# Side-chain swaps in a minibinder against coatomer subunit delta

The target is coatomer subunit delta from rosids, possibly a single domain of it.

Target sequence: MVVLAASIVSKSGKALVSRQYVDMSRIRIEGLLAAFPKLVGMGKQHTYIETENVRYVYQPIESLFLLLVTTKKSNILEDLRTLTMISKLVHEYSMSLDEEGIGRANFELNFAFDEVISLGYKESVTVA

Starting binder: SPQERREEALLEELRAAVRSGSLERVERALAAMGQYREGGVAWANSKLSPRAFREAARLYRQFKRAQ

Folding the sequences together gives this model.
Amino acid sequence: MVVLAASIVSKSGKALVSRQYVDMSRIRIEGLLAAFPKLVGMGKQHTYIETENVRYVYQPIESLFLLLVTTKKSNILEDLRTLTMISKLVHEYSMSLDEEGIGRANFELNFAFDEVISLGYKESVTVA
Amino acid sequence: SPQERREEALLEELRAAVRSGSLERVERALAAMGQYREGGVAWANSKLSPRAFREAARLYRQFKRAQ
């Protein structure tokens, strides 16, 4: 899998919803999400930002960010299409595109992310 | 298979939780599947098969509509 996580975060990097597709600690994923707004504030990129270890593919959604955290080897065009599809689902499930509206739909959004990513590609495999 | 049996048991518990109408029971069943709320954030690290995941999503939507 080349997508590590799909998340909705505030402009400050506070996670509201996060679905991870690889094994990583909560501290790790929280750190990745918290680092993101600092990078966007530096104005380096239009739709994605690469670091030494990961790529952030993102779009603003009103006062929030919709974000895919990927490996640097991920197909950026596919990820941008995935992000667009997920954006449509966020609008569908959320009564408002702020912390309150996202919070009310939080579990539904986590399930919806897998509808899109399961249809695209997914690295994680459940094992007994 | 062992994995299929485990997934079916998780789904069976979620179905029972949804039938009961209890939010607490539904959230416990979801947490067992890797879908949980902590610190005001909905986290998901589930490794269910795509089939089992879609069924879980269907059941949760059923629950929410009944709320």

All structures and binding changes here are computed predictions, not measurements.

## Trial 1: threonine in place of Val41

Val41, on the binder's second strand, rests against the target's Ala15 and Leu16. The predicted verdict on the threonine variant is an improved binder, and it becomes the best design so far.

Thr41 touches the target's Ala15 and Val17 and hydrogen-bonds to the Ala15 backbone. Threonine keeps valine's strand-friendly branched shape, so its added hydroxyl probably explains the gain.

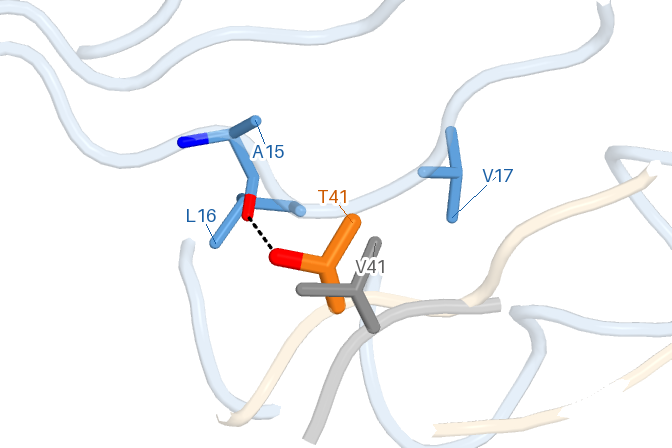
Threonine in place of Val41 near the target's Ala15, Leu16 and Val17, with the old side chain gray, the new one orange and target residues blue. Dashes in these pictures mark polar contacts in a single prediction; only those that persist from model to model count as bonds in the text.

## Trial 2: methionine in place of Arg37, glycine in place of Ala42, tyrosine in place of Phe53

The binder's Arg37 lies against the target's Phe107. Ala42 pairs its backbone with the target's Leu16 and Ser18, and Phe53, in the binder's third helix, meets the target's Arg19, Phe111 and Asp114. One would expect this variant to bind far more weakly than the best design so far, and it is dropped.

The binder shifts position. Met37 still reaches Phe107 and Tyr53 makes new hydrogen bonds, but Gly42 loses the backbone pairing. Flexible glycine may loosen the strand, though no single swap can be blamed.

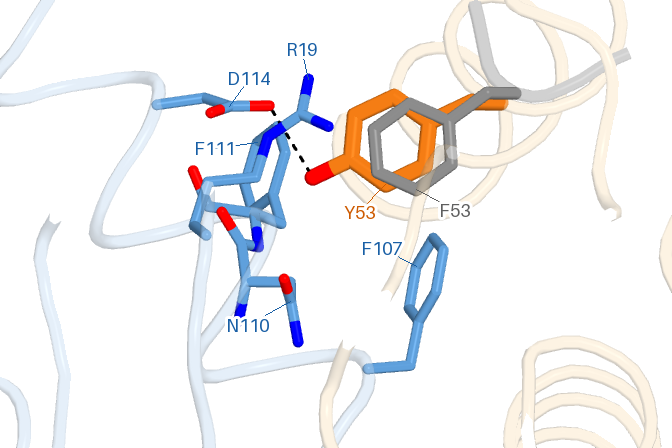
Tyrosine in place of Phe53 near the target's Arg19, Phe111 and Asp114, with the old binder laid onto the new pose.

## Trial 3: aspartate in place of Glu27, serine in place of Arg37, aspartate in place of Glu38

The binder's Glu27 grazes the target's Phe107, Arg37 leans on that ring, and Glu38 forms a salt bridge with the target's Arg26. Our model suggests that these swaps greatly hinder recognition, so none is kept.

The variant has no reliable placement on the target. All three side chains are shorter, but there are no trustworthy contacts to explain the loss.

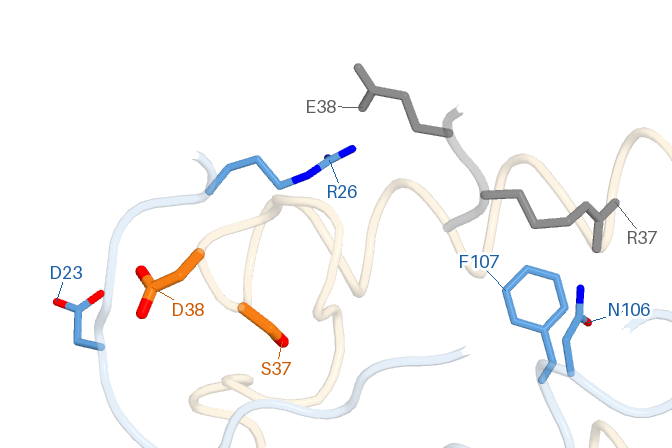
Aspartate in place of Glu38 and serine in place of Arg37 near the target's Arg26 and Phe107, with the variant laid onto the earlier design's pose.

## Trial 4: lysine in place of Phe53

The binder's Phe53 sits against the target's Arg19, Phe111 and Asp114. Lysine here makes for an essentially unchanged binder in the prediction, and the best design so far stands.

Lys53 forms a salt bridge with Asp114, but gives up Phe111 and brings its positive charge near Arg19. Gain and cost may cancel.

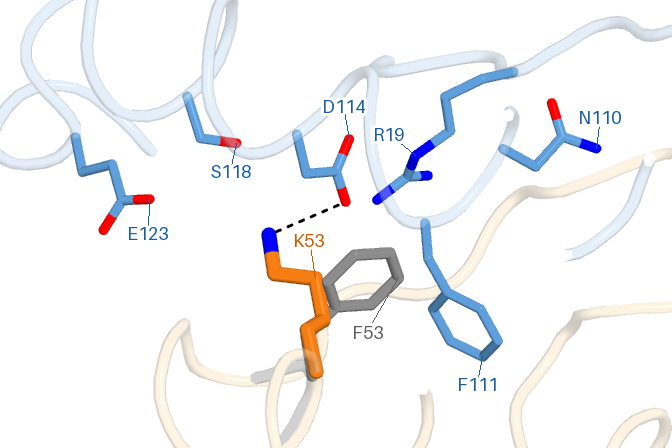
Lysine in place of Phe53 near the target's Arg19, Phe111 and Asp114.

## Trial 5: isoleucine in place of Gln35, aspartate in place of Glu38, aspartate in place of Ala44

The binder's Gln35 touches the target's Phe107 and Phe111, and Glu38 bridges to the target's Arg26. Ala44 pairs its backbone with the target's Ser18 and Gln20, beside Arg19 and Asn110. The computed verdict is an improved binder, and all three swaps carry forward.

Ile35 offers the two rings a nonpolar surface, while Asp38 preserves its salt bridge. Asp44 keeps the backbone pairing and adds a salt bridge to Arg19 and a hydrogen bond to Asn110. Both the nonpolar and the polar match could contribute.

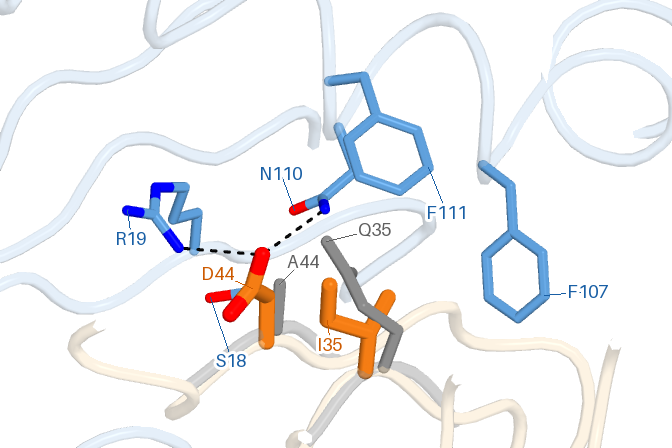
Aspartate in place of Ala44 and isoleucine in place of Gln35, with the target's Arg19, Phe107, Asn110 and Phe111.

## Trial 6: serine in place of Gly39, glycine in place of Ala42, histidine in place of Arg61

The binder's Gly39, in a loop, only brushes the target's Lys14. Ala42 pairs with the target's strand and touches Asn106 and Phe107, while Arg61 forms a salt bridge with the target's Glu115. One would expect much weaker binding from this variant, which is set aside.

Ser39 adds no contact, His61 has no lasting partner, and Gly42 again loses the strand pairing. The repetition casts suspicion on glycine without isolating it.

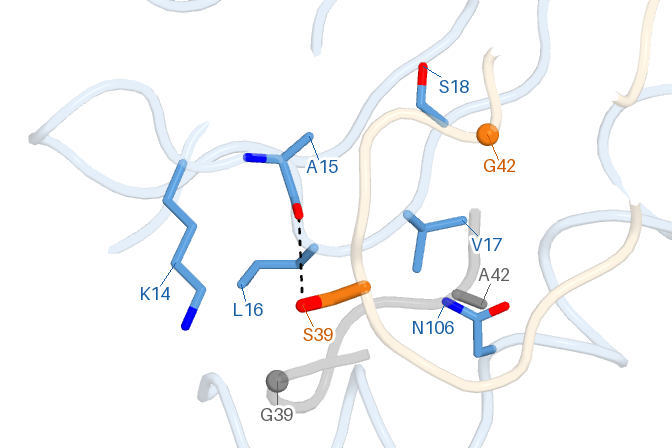
Glycine in place of Ala42 and serine in place of Gly39 beside the target's Lys14 to Ser18, with the old binder laid onto the new pose.

## Trial 7: valine in place of Ala42, lysine in place of Phe53, glutamate in place of Gln62

The binder's Ala42 touches the target's Asn106 and Phe107, Phe53 meets the target's Arg19, Phe111 and Asp114, and Gln62 has no regular partner. Our model suggests that the swaps enhance recognition, making this the best design so far.

Val42 keeps the backbone pairing and also reaches the target's Asn110. Lys53 bridges to Asp114 while retaining Phe111, and Glu62 stays clear of the target. Since lysine alone was neutral earlier, strand-favoring valine is a plausible but unproven source of the gain.

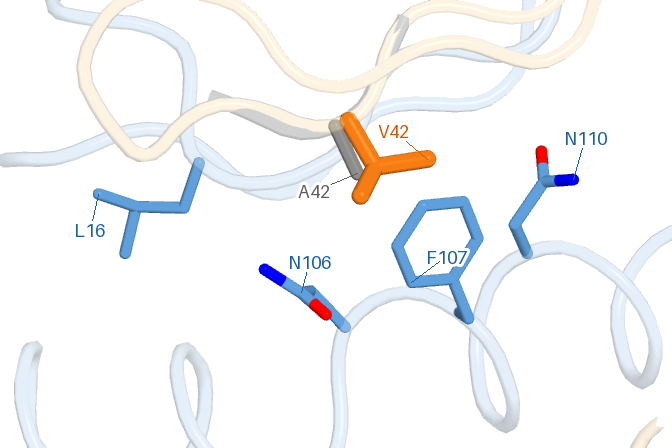
Valine in place of Ala42 among the target's Leu16, Asn106, Phe107 and Asn110.

## Trial 8: isoleucine in place of Arg37, asparagine in place of Tyr60, glutamate in place of Lys64

The binder's Arg37 rests on the target's Phe107, and Tyr60 spans Phe107, Glu108 and Phe111. Lys64 just skims the target's Arg104 and Glu108. Against the target, these swaps make for a far worse predicted binder and are discarded.

Ile37 and Asn60 touch only Phe107, Glu64 loses contact, and the binder's Val42 no longer pairs with the target's Leu16. Removing tyrosine's broad ring from a nonpolar patch may account for part of the loss.

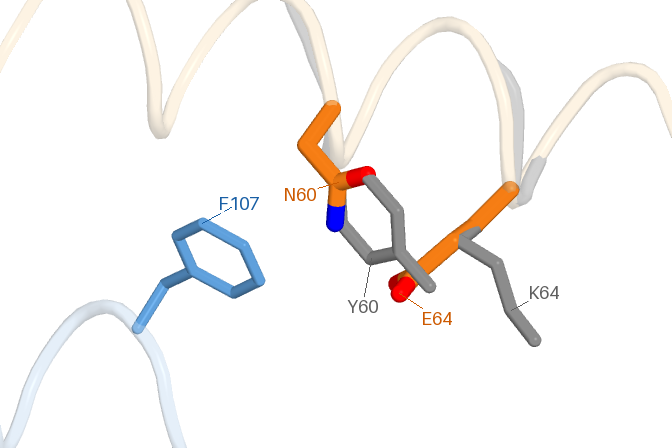
Asparagine in place of Tyr60 and glutamate in place of Lys64, with the target's Phe107 and the old binder laid onto the new pose.

## Trial 9: alanine in place of Arg37, leucine in place of Trp43, valine in place of Ala57

The binder's Arg37 and Ala57 touch the target's Phe107 and Phe111, respectively. Trp43 stretches across the target's Ala15, Ser18, Arg26 and Glu30. The predicted verdict is a severely impaired binder, which is not kept.

Ala37 still touches Phe107 and Val57 reaches both rings, but Leu43 loses Ala15. The binder's Glu27 and Leu30 also leave Phe107, and Ile35 leaves Phe111. Leucine may underfill tryptophan's site, or valine may crowd the rings.

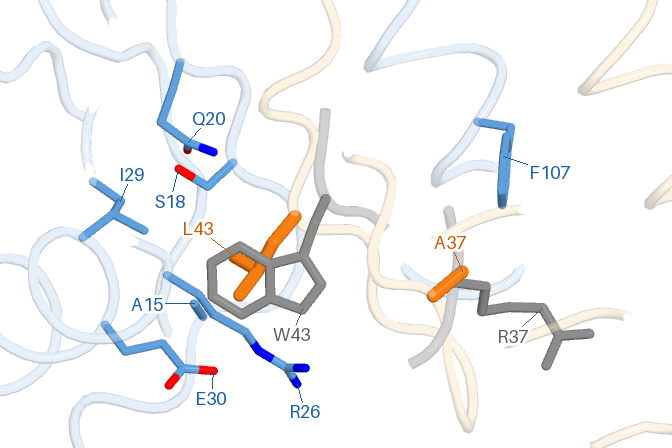
Leucine in place of Trp43 and alanine in place of Arg37, with the target's Ala15, Ser18, Arg26, Glu30 and Phe107.

## Trial 10: glutamate in place of Ile35, tyrosine in place of Lys53, glutamate in place of Ala57

All three binder residues touch the target's Phe111. Ile35 also meets its Phe107, and Lys53 bridges to its Asp114. One would expect the variant to bind far more weakly, so the best design so far stays.

The binder moves, as it did in the earlier trial with Tyr53. Glu35 leaves both rings, Glu57 lies against Phe111, and Tyr53 cannot keep the salt bridge. Carboxylates are costly to bury against nonpolar rings, which may contribute.

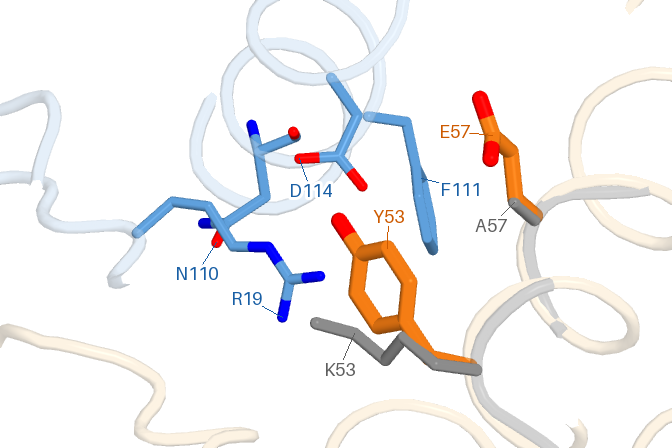
Tyrosine in place of Lys53 and glutamate in place of Ala57 near the target's Arg19, Phe111 and Asp114, with the old binder laid onto the new pose.

## Trial 11: glycine in place of Asp38

Asp38, on the binder's first strand, forms a salt bridge with the target's Arg26. Our model suggests that glycine has little effect on recognition, and the swap is not adopted.

The bridge disappears, while another forms between the binder's Lys64 and the target's Glu108. Either the original bridge is worth little or the new one compensates.

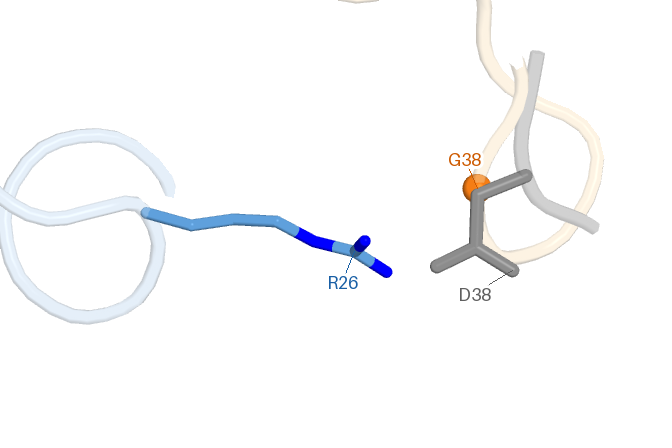
Glycine in place of Asp38 beside the target's Arg26.

## Trial 12: glutamine in place of Pro50

Pro50, in the binder's third helix, makes no lasting contact with the target. Glutamine makes for about the same predicted binder, so proline remains.

Gln50 hydrogen-bonds to the backbone of the target's Ser118, while the binder's Arg61 loses its bond to the target's Tyr93. The exchange appears to bring no net benefit.

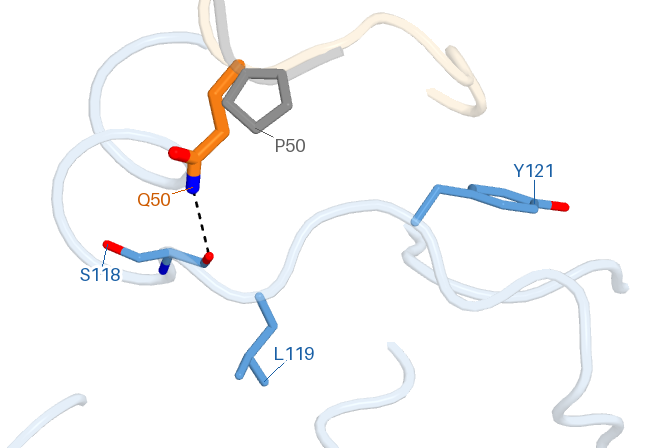
Glutamine in place of Pro50 near the target's Ser118, Leu119 and Tyr121.

## Trial 13: tyrosine in place of Arg61

The binder's Arg61 hydrogen-bonds to the target's Tyr93 and bridges to its Glu115. The computed verdict on tyrosine is an equivalent binder, and arginine stays.

Tyr61 keeps the hydrogen bond and lies against the target's Tyr93 and Glu108. This packing, with new polar contacts elsewhere, may offset the lost salt bridge.

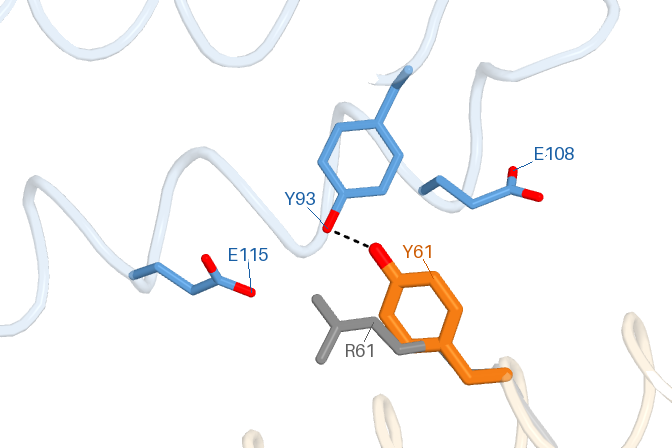
Tyrosine in place of Arg61 among the target's Tyr93, Glu108 and Glu115.

## Trial 14: glutamate in place of Pro2, glutamine in place of Ser46, glutamine in place of Ala56

The binder's Pro2 has no steady partner. Ser46, in a loop, hydrogen-bonds to the target's Arg19 through both backbone and side chain, and Ala56 touches the target's Phe111. One would expect far weaker binding here, and the swaps are dropped.

Glu2 stays clear, Gln46 keeps only the backbone bond, and Gln56 still meets Phe111. The binder's Asp44 loses its hydrogen bond to the target's Asn110 and nears the like-charged Asp114. The longer side chains may disturb this polar cluster.

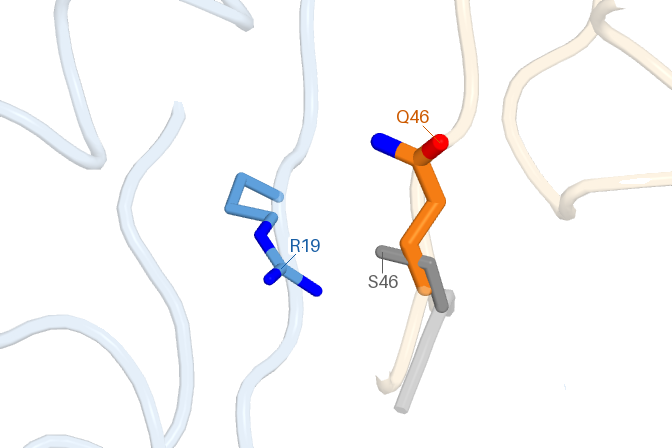
Glutamine in place of Ser46 beside the target's Arg19.

## Trial 15: alanine in place of Asp44

The binder's Asp44 pairs with the target's strand, bridges to its Arg19 and hydrogen-bonds to its Asn110. Our model suggests that alanine greatly hinders recognition, so aspartate is retained.

Ala44 keeps the backbone pairing but loses both side-chain bonds, and the binder's Arg61 lets go of the target's Tyr93 and Glu115. This lone swap points to the carboxylate as an anchor, and probably as a contributor in trial 5.

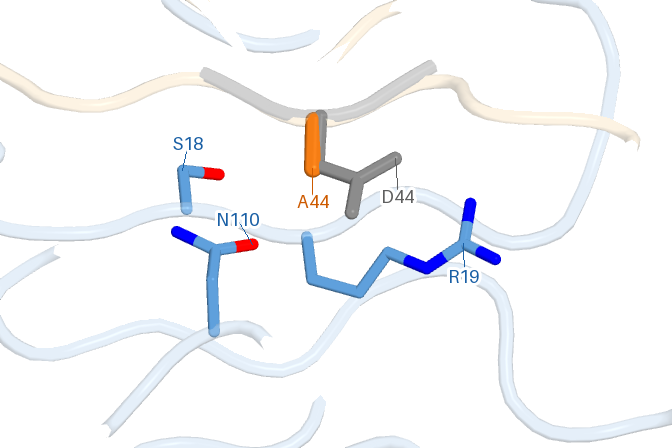
Alanine in place of Asp44 near the target's Ser18, Arg19 and Asn110.

## Trial 16: phenylalanine in place of Glu27

Glu27, in the binder's second helix, touches the target's Phe107. Phenylalanine makes for a practically unchanged binder in the prediction and is not carried forward.

Phe27 touches the same ring and finds no other partner, suggesting a peripheral position where side-chain character matters little.

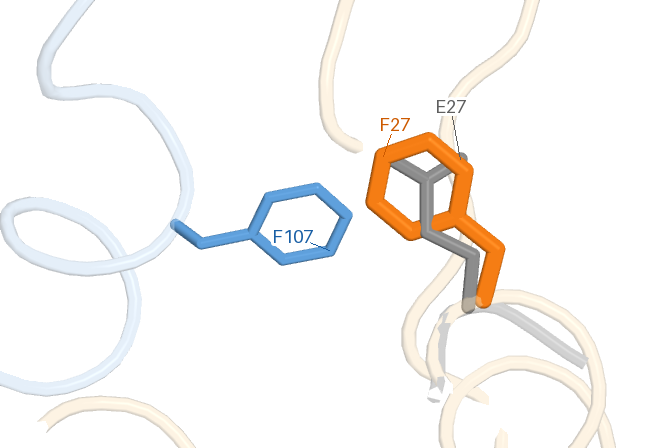
Phenylalanine in place of Glu27 beside the target's Phe107.

## What the target asks of a binder

The best design overall comes from trial 7 and is predicted to bind far better than the start. It carries Ile35, Asp38, Thr41, Val42, Asp44, Lys53 and Glu62, and its modelled interface is confident.

Final binder: SPQERREEALLEELRAAVRSGSLERVERALAAMGIYRDGGTVWDNSKLSPRAKREAARLYREFKRAQ

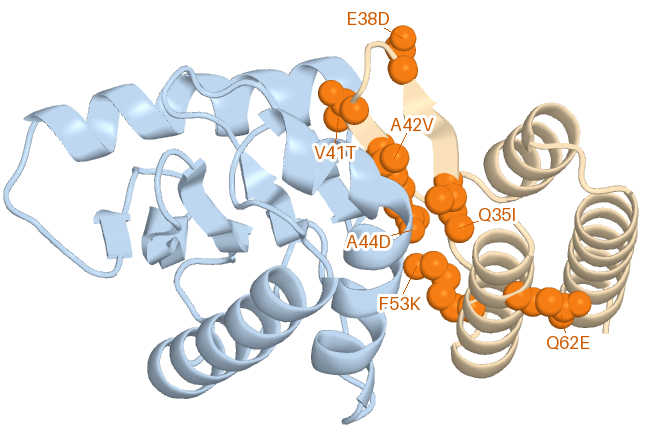
The final complex, with the target pale blue, the binder pale orange and side chains that differ from the start as orange spheres.

The predictions favor a binder strand that pairs with the target's Leu16, Ser18 and Gln20. The clearest preferences are threonine at binder position 41, bonding to the Ala15 backbone, and aspartate at 44, engaging the target's Arg19 and Asn110. Evidence from combined swaps also supports a small nonpolar residue such as valine at 42, a large ring at 43 and serine at 46.

Over the target's Phe107 and Phe111, the predictions favor nonpolar cover from the binder's Ile35 and Tyr60, with small alanines at 56 and 57. Arg37 is worth retaining, since every variant replacing it fares badly, though always alongside other swaps. Position 53 accepts phenylalanine or lysine, and positions 27, 38, 50 and 61 each tolerate the single swap tried.

The firmest thing to avoid is removing the carboxylate at binder position 44. With less certainty, the predictions also disfavor glycine at 42, tyrosine at 53, smaller side chains at 43 or 60, and acidic residues at 35 or 57, which face the target's phenylalanines.